# A nanobody against a bacterial cytochrome c biogenesis protein

Target sequence: MDFKFFKVEIFIPEEYVERLRESLNNIGALTIGGNYDNCMAVSKVTGYWRPLKGANPFNGEEGKLSKAEECKVEFSCKNEILKEVVAVIKRVHPYEVPVINVVPNFIE

Starting nanobody: QVQLVESGGGLVQAGGSLTLSCVASGRISSSYSIGWFRQAPGKEREFVAAIQLNDDSTNYADSVKGRFTISRDDAKNTVYLQMNSLKPEETAVYYCAAYYNSPFMIRRPKDIYWGQGTQVTVSS

Folding the sequences together gives this model.
């Protein structure tokens, strides 16, 4: 099944949002309908996690619920540019391997 | 932009104590931890202790639990590391660091704000 558009969703610290926006826009990833660019949505969220046995000690205390404020960034991009989008996100993001959610859009 | 300045290092005899300070300038999001890493000669930099800015929860490397205590004075923008019962193998440069924490990460942070470091020497 071939999809033309994908929703991309990532979580990133607030101070990285503008750098991410510029980098994605520079590769044409944030253009909708050819008439508007820089099209992305930003939400402030609270992230939750609890380190389990074997987790890195700098990520919080094992067994204790941790929280952090962060931003969820969402945008739509064409299938043809998706690999480049993922590469830009990994380059900009403060972590080596961030979670990147890529969801096919049935309708743009 | 975050700048971190460490102080409090020095020479101490084994079994002794030191308090390190890290003064932060600039704004750091509550999604960050501020903590301490150390690097002995010829070794990689390793995690020591951290405090999360959103709730002051703390976490420690296994090698220092029960001996080191991290704390924060928000009014002074300062994080402290109280090091008790110091061992000669804890001789290292100690770095203050600020780094992002999130449930949406799998590996170590690559973008870390580092201080210049402060030398701790523990003599036998």
């Amino acid at each position: 099944m071939d999809f033309k558009f994908f929703k991309v969703e990532i979580f990133i610290p607030e101070e990285y949002v503008e750098r991410l926006r510029e980098s994605l826009n520079n590769i044409g990833a944030l253009t909708i309908g050819g008439n508007y660019d820089n099209c992305m949505a930003v939400s402030k969220v609270t992230g939750y996690w609890r380190p389990l046995k074997g987790a890195n000690p700098f990520n919080g205390e094992e067994g204790k619920l941790s929280k952090a404020e962060e931003c969820k960034v969402e945008f739509s991009c064409k299938n043809e540019i998706l690999k480049e989008v993922v590469a830009v996100i990994k380059r900009v993001h403060p972590y080596e391997v961030p979670v990147i959610n890529v969801v096919p859009n049935f309708i743009e | 932009q975050v700048q971190l300045v460490e102080s409090g290092g020095g020479l101490v005899q084994a079994g002794g104590s030191l308090t390190l300070s890290c003064v932060a300038s600039g704004r750091i999001s509550s999604s960050y931890s501020i903590g301490w890493f150390r690097q002995a000669p010829g070794k990689e930099r390793e995690f020591v202790a951290a405090i999360q800015l959103n709730d002051d929860s703390t976490n420690y490397a296994d090698s220092v639990k029960g001996r080191f205590t991290i704390s924060r004075d928000d009014a002074k923008n300062t994080v402290y590391l109280q090091m008790n019962s110091l061992k000669p193998e804890e001789t290292a440069v100690y770095y203050c660091a600020a780094y992002y924490n999130s449930p949406f990460m799998i590996r170590r942070p690559k973008d870390i704000y580092w201080g210049q470091g402060t030398q701790v020497t523990v003599s036998s």

The site spans the target's strands at Phe11, Trp49 and Glu70, a loop from Asn56 to Leu65, and another around Tyr95. The nanobody's CDR3 reaches across all three, with CDR2 and CDR1 alongside. Numbering is sequential along each chain, not by an antibody scheme. Every structure and outcome here is a computer prediction, not a measurement.

## CDR3 across the strands and loops

The first step puts valine in place of Asn101, which lies on target Trp49, and histidine in place of Met105, which lies on target Tyr95. The predicted effect is positive, and the pair becomes the current lead. Val101 adds target Ala68, while His105 hydrogen-bonds to target His93 and the backbone of Phe11 and Val99. Either better nonpolar packing or the new bonds could be responsible.

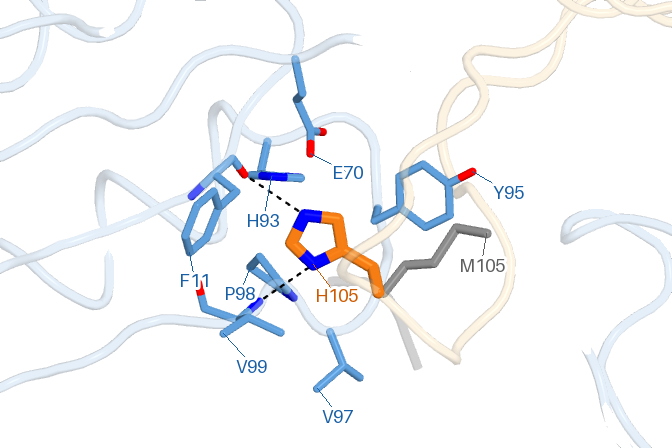
Histidine in place of Met105 near target Phe11, His93 and Val99, with the old side chain gray, the new one orange and target residues blue. These views use one predicted model apiece and draw its polar contacts as dashes; a bond that most other predictions lack is treated as absent in the text.

Next, methionine goes in place of Phe104, which rests on target Phe11, Val45 and Gly47, and isoleucine in place of Pro109, on target Phe58 and Tyr95. This scores below the current lead. Met104 touches target Phe11 and Val99, and Ile109 keeps proline's partners. Losing either ring may loosen the loop's fit.

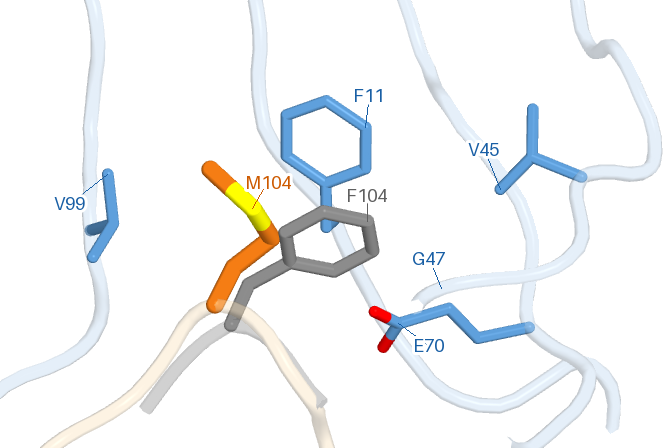
Methionine in place of Phe104, near target Phe11, Val45, Gly47 and Val99.

Asparagine in place of Arg108 alters a residue that packs on target Phe58 and forms a salt bridge and backbone bond with Glu96. The prediction hardly moves, and the lead stays. Asn108 keeps the packing and backbone bond, and a new hydrogen bond to target Asn56 perhaps offsets the lost bridge in this setting.

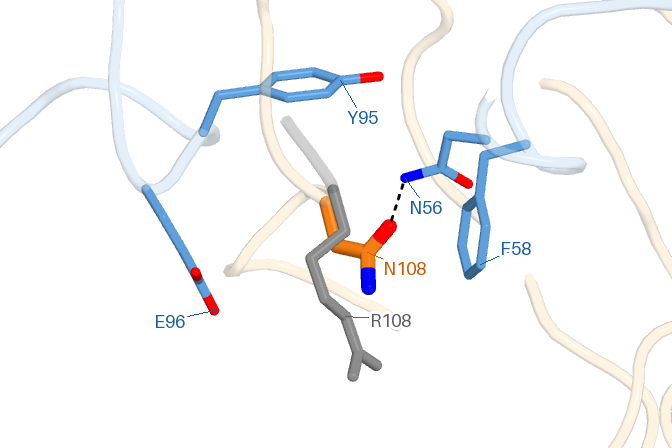
Asparagine in place of Arg108, near target Asn56, Phe58 and Glu96.

## Around the target's Phe58 loop

Aspartate goes in place of the binder's Asn59, which contacts target Gly60 and Glu61, and glutamate in place of Tyr99, which lies on target Phe58. The predicted effect is strongly negative. No reliable pose emerges, though one acid near target Glu61 and another against a nonpolar ring are both plausible liabilities.

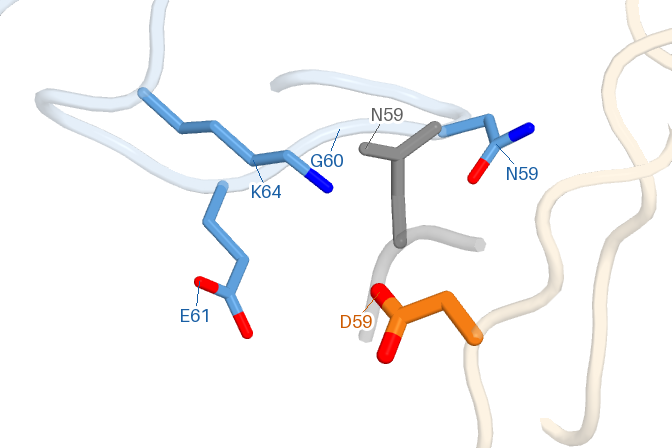
Aspartate in place of binder Asn59, near target Gly60, Glu61 and Lys64.

Alanine in place of Tyr99 comes with tyrosine in place of Ile112, both original residues touching target Phe58. The variant scores below the current lead. Both replacements still reach that ring, and Tyr112 bonds to target Asn56, but the pose shifts and CDR2 loses hydrogen bonds. The changed bulk may reseat the nanobody less favorably.

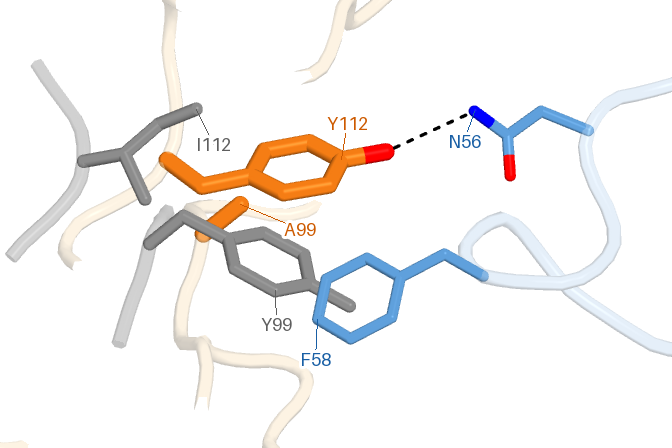
Tyrosine in place of Ile112 and alanine in place of Tyr99, near target Asn56 and Phe58.

Leucine then goes in place of both Tyr99, on target Phe58, and Pro103, on target Gly47, Trp49 and Glu70. The predicted effect is negative. Leu99 keeps its partner, Leu103 trades target Glu70 for Tyr48, and the pose shifts again. All three replacements of Tyr99 fare poorly, suggesting its ring matters, but none is tested alone.

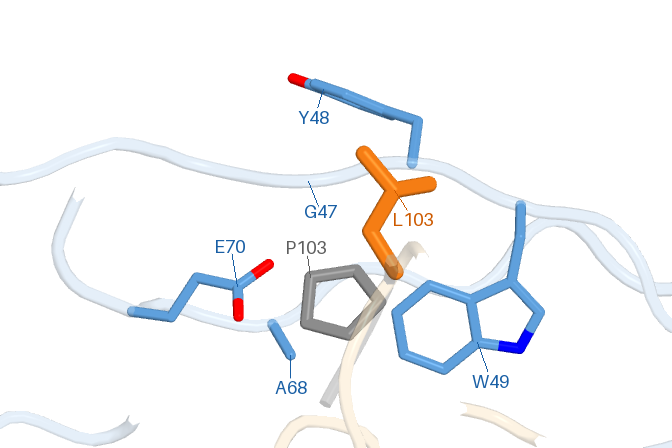
Leucine in place of Pro103, near target Gly47, Tyr48, Trp49 and Glu70.

## CDR1 and CDR2 beside target Lys67

Asparagine goes in place of Ser31, which grazes target Glu15, and tyrosine in place of Gln52, which bonds to the backbone of target Lys67. The result scores above the current lead and replaces it. Tyr52 keeps that bond, and Asn31 finds no stable partner. The gain may be indirect, since binder Ser33 and Asp55 now bond to target Asn59 and Lys64, respectively.

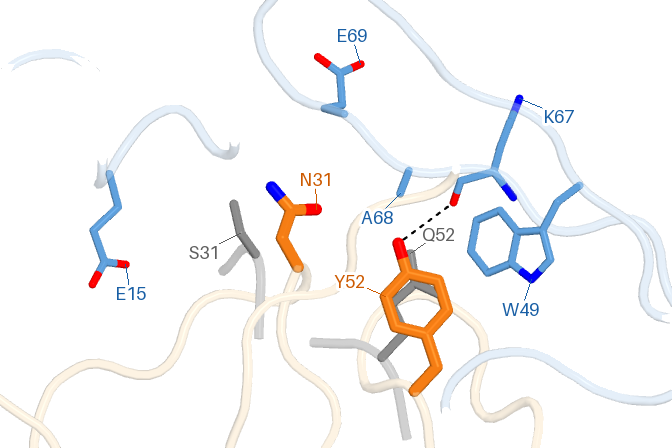
Tyrosine in place of Gln52 and asparagine in place of Ser31, near target Glu15, Trp49 and Lys67.

The following step tries leucine in place of Asp55, whose backbone bonds to target Lys64. Its predicted effect is negative. Leu55 loses the bond and only brushes target Lys67, probably because this polar, lysine-rich edge offers a greasy side chain little.

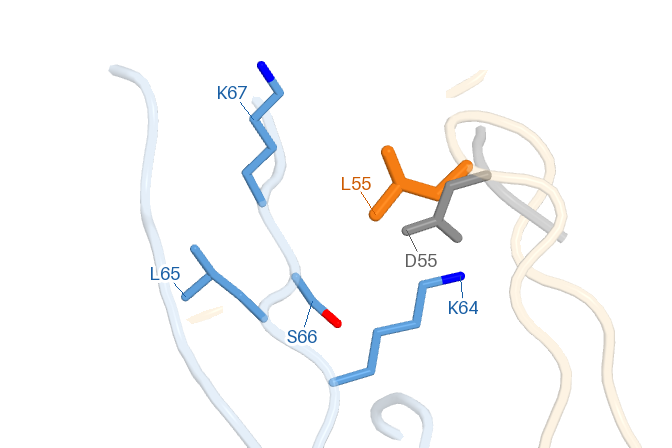
Leucine in place of Asp55, near target Lys64, Ser66 and Lys67.

## CDR3 from target Pro13 to Trp49

Valine goes in place of Tyr100, which packs on target Pro13 and bonds through its backbone to Tyr95. It scores above the current lead and is carried forward. Val100 keeps both contacts and adds target Pro94, so a compact, nonpolar side chain seems to fit better between the two prolines.

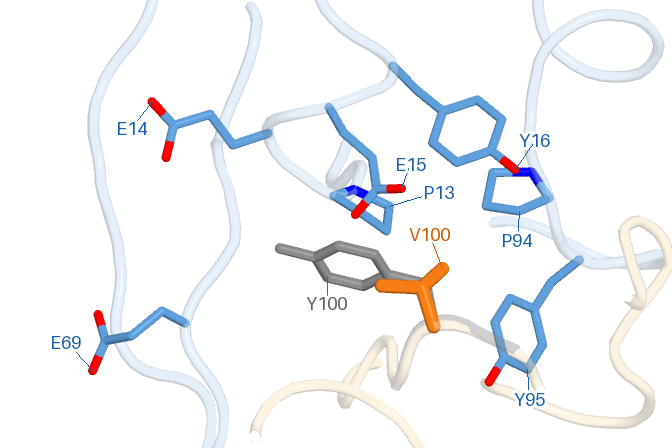
Valine in place of Tyr100, near target Pro13, Pro94 and Tyr95.

Serine in place of Val101, which touches target Trp49, Asn59 and Ala68, is paired with phenylalanine in place of Pro109, on target Phe58 and Tyr95. The pair scores far below the current lead. With no trustworthy pose, lost packing at 101 and crowding at 109 remain guesses.

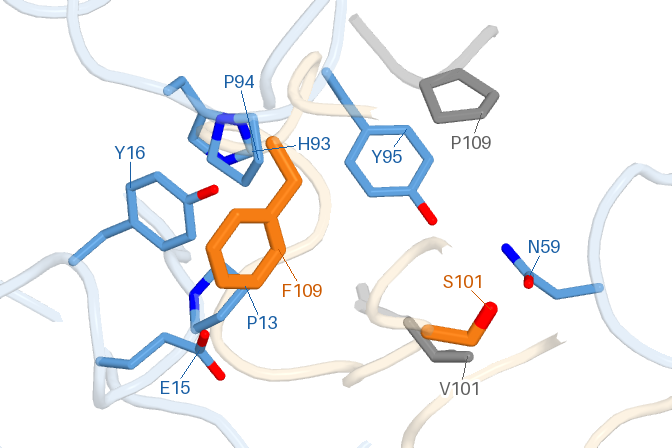
Serine in place of Val101 and phenylalanine in place of Pro109, overlaid on the earlier pose near target Asn59, Pro94 and Tyr95.

Asparagine goes in place of Thr58, whose backbone bonds to target Glu61, and tryptophan in place of Phe104, on target Phe11 and Gly47. The predicted effect is positive, making this the current lead. Asn58 keeps the bond, and Trp104 packs on target Phe11 alone. A broader aromatic face may help, but the contacts do not clearly explain the gain.

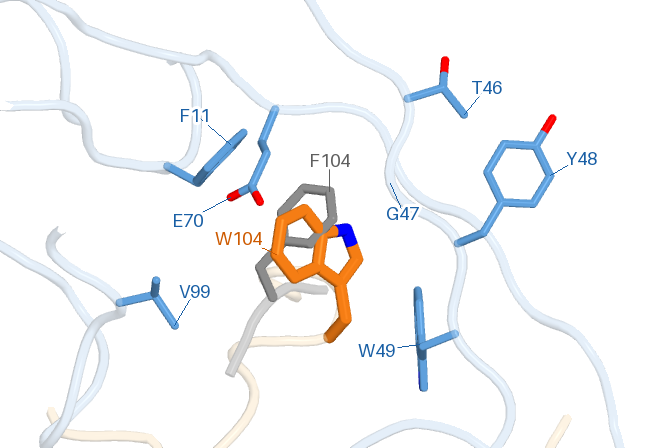
Tryptophan in place of Phe104, near target Phe11, Gly47 and Val99.

## The CDR2 edge and the CDR3 loop

Valine goes in place of Asp55, which now bonds to target Lys64 and Ser66, and aspartate in place of Ser57, which lies on target Gly60, Glu61 and Lys64. The predicted effect is sharply negative. Val55 scarcely reaches target Lys67, and Asp57 forms a salt bridge with target Lys64 but sits close to Glu61. Lost bonds and charge repulsion could both contribute.

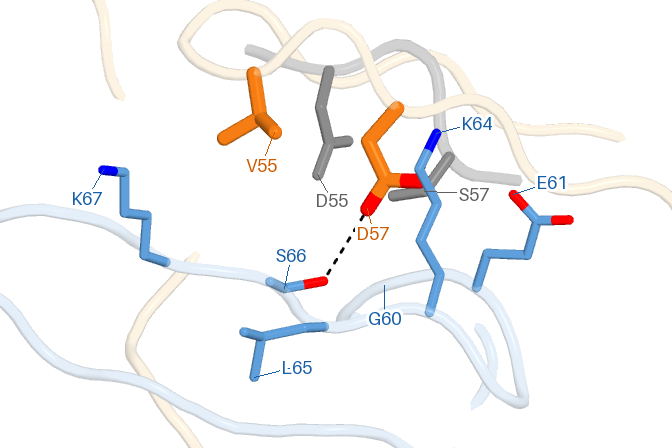
Aspartate in place of Ser57 and valine in place of Asp55, near target Glu61, Lys64 and Ser66.

Glycine in place of Arg108, on target Phe58 and Glu96, comes with leucine in place of Pro109, on target Phe58 and Tyr95. Together they score far below the current lead. Gly108 retains only the backbone bond to target Glu96, while Leu109 keeps proline's partners. Besides losing packing, the loop probably becomes more flexible.

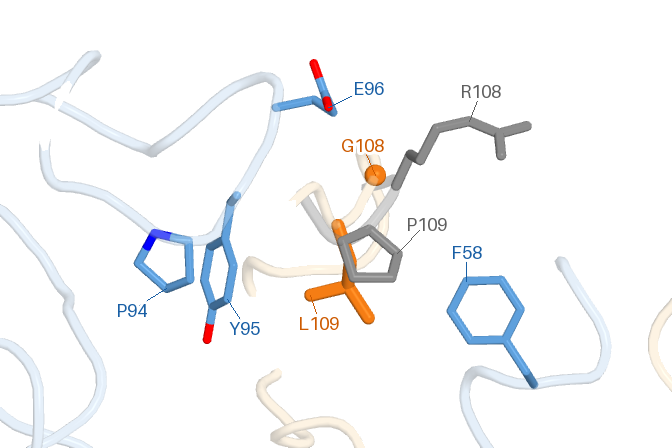
Leucine in place of Pro109 and glycine in place of Arg108, near target Phe58, Tyr95 and Glu96.

Proline goes in place of Val101, which packs on target Trp49 and Asn59. A large negative effect is predicted. Pro101 touches only target Ala68, and several CDR1 hydrogen bonds rearrange or vanish. Its ring likely bends the backbone away from valine's snug position.

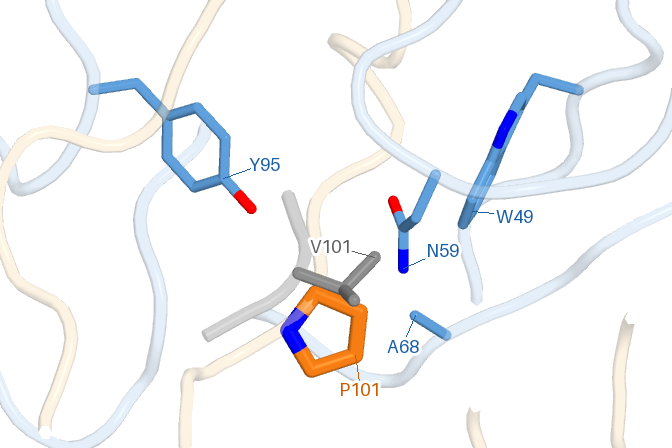
Proline in place of Val101, near target Trp49, Asn59 and Ala68.

Aspartate again goes in place of Ser57, on target Gly60, Glu61 and Lys64, now with threonine in place of Asn58, whose backbone bonds to target Glu61. This scores far below the current lead. Asp57 and Thr58 both turn to target Lys64, through a salt bridge and a backbone bond, abandoning Glu61. Since earlier leads carried Thr58, aspartate is the likelier culprit.

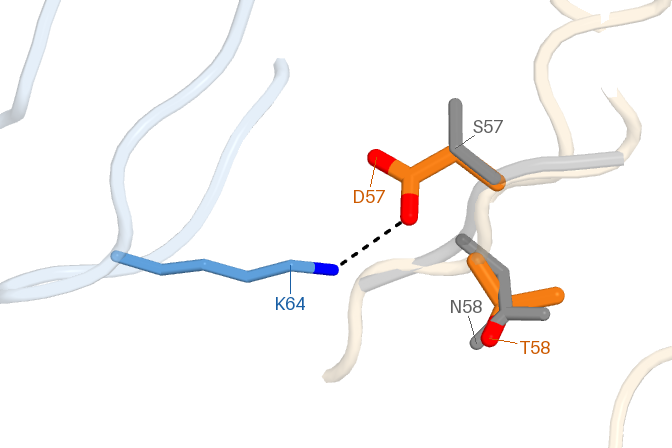
Aspartate in place of Ser57 and threonine in place of Asn58 near target Lys64, with the old binder overlaid on the new pose.

Asparagine in place of Arg108, which still contacts target Phe58 and Glu96, is tried on the current lead. This time the predicted effect is strongly negative. Asn108 makes the same contacts as before, so they do not explain the difference. Binder Tyr52 and Asp55 both lose target Ser66, hinting that the edit's cost depends on the rest of the interface.

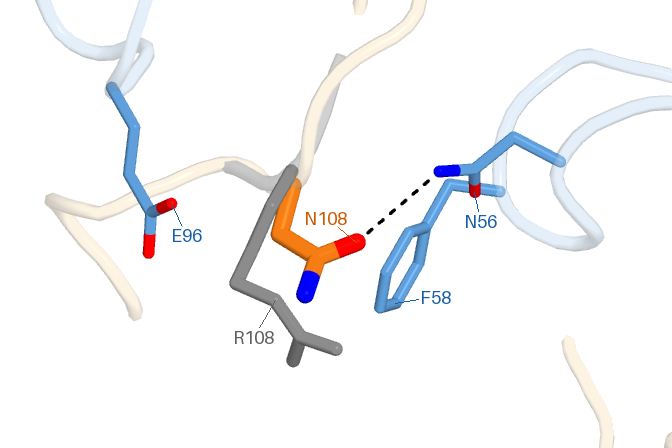
Asparagine in place of Arg108, beside target Asn56, Phe58 and Glu96.

## The whole interface

The best design carries Asn31, Tyr52, Asn58, Val100, Val101, Trp104 and His105. It scores far above the start, with a confidently predicted interface.

Final nanobody: QVQLVESGGGLVQAGGSLTLSCVASGRISSNYSIGWFRQAPGKEREFVAAIYLNDDSNNYADSVKGRFTISRDDAKNTVYLQMNSLKPEETAVYYCAAYVVSPWHIRRPKDIYWGQGTQVTVSS

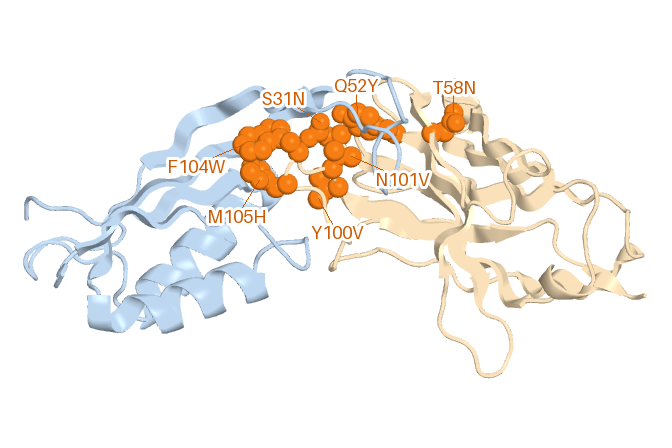
The final complex, with the target pale blue, the binder pale orange and side chains that differ from the start as orange spheres.

The predictions favor an interface carried by CDR3. Target Phe58 is surrounded by binder Phe37, Phe47, Tyr99, Arg108 and Pro109, while binder Lys110 and Asp111 hydrogen-bond to the backbone around target Pro94. The best-supported choice is compact valine at 100, between the target's prolines. Valine at 101 also appears to suit target Trp49. Tyr52, an aromatic at 104 against target Phe11, and His105 are favored only as parts of pairs. Along target Glu61 to Ser66, the preference is for small polar side chains, with aspartate at 55 and neutral residues at 57 and 59.

The predictions argue against greasy residues at 55, proline at 101 and shortening Arg108 in the final design. On evidence from paired edits alone, they also discourage new acids near target Glu61 and replacing Tyr99, Pro103 or Pro109.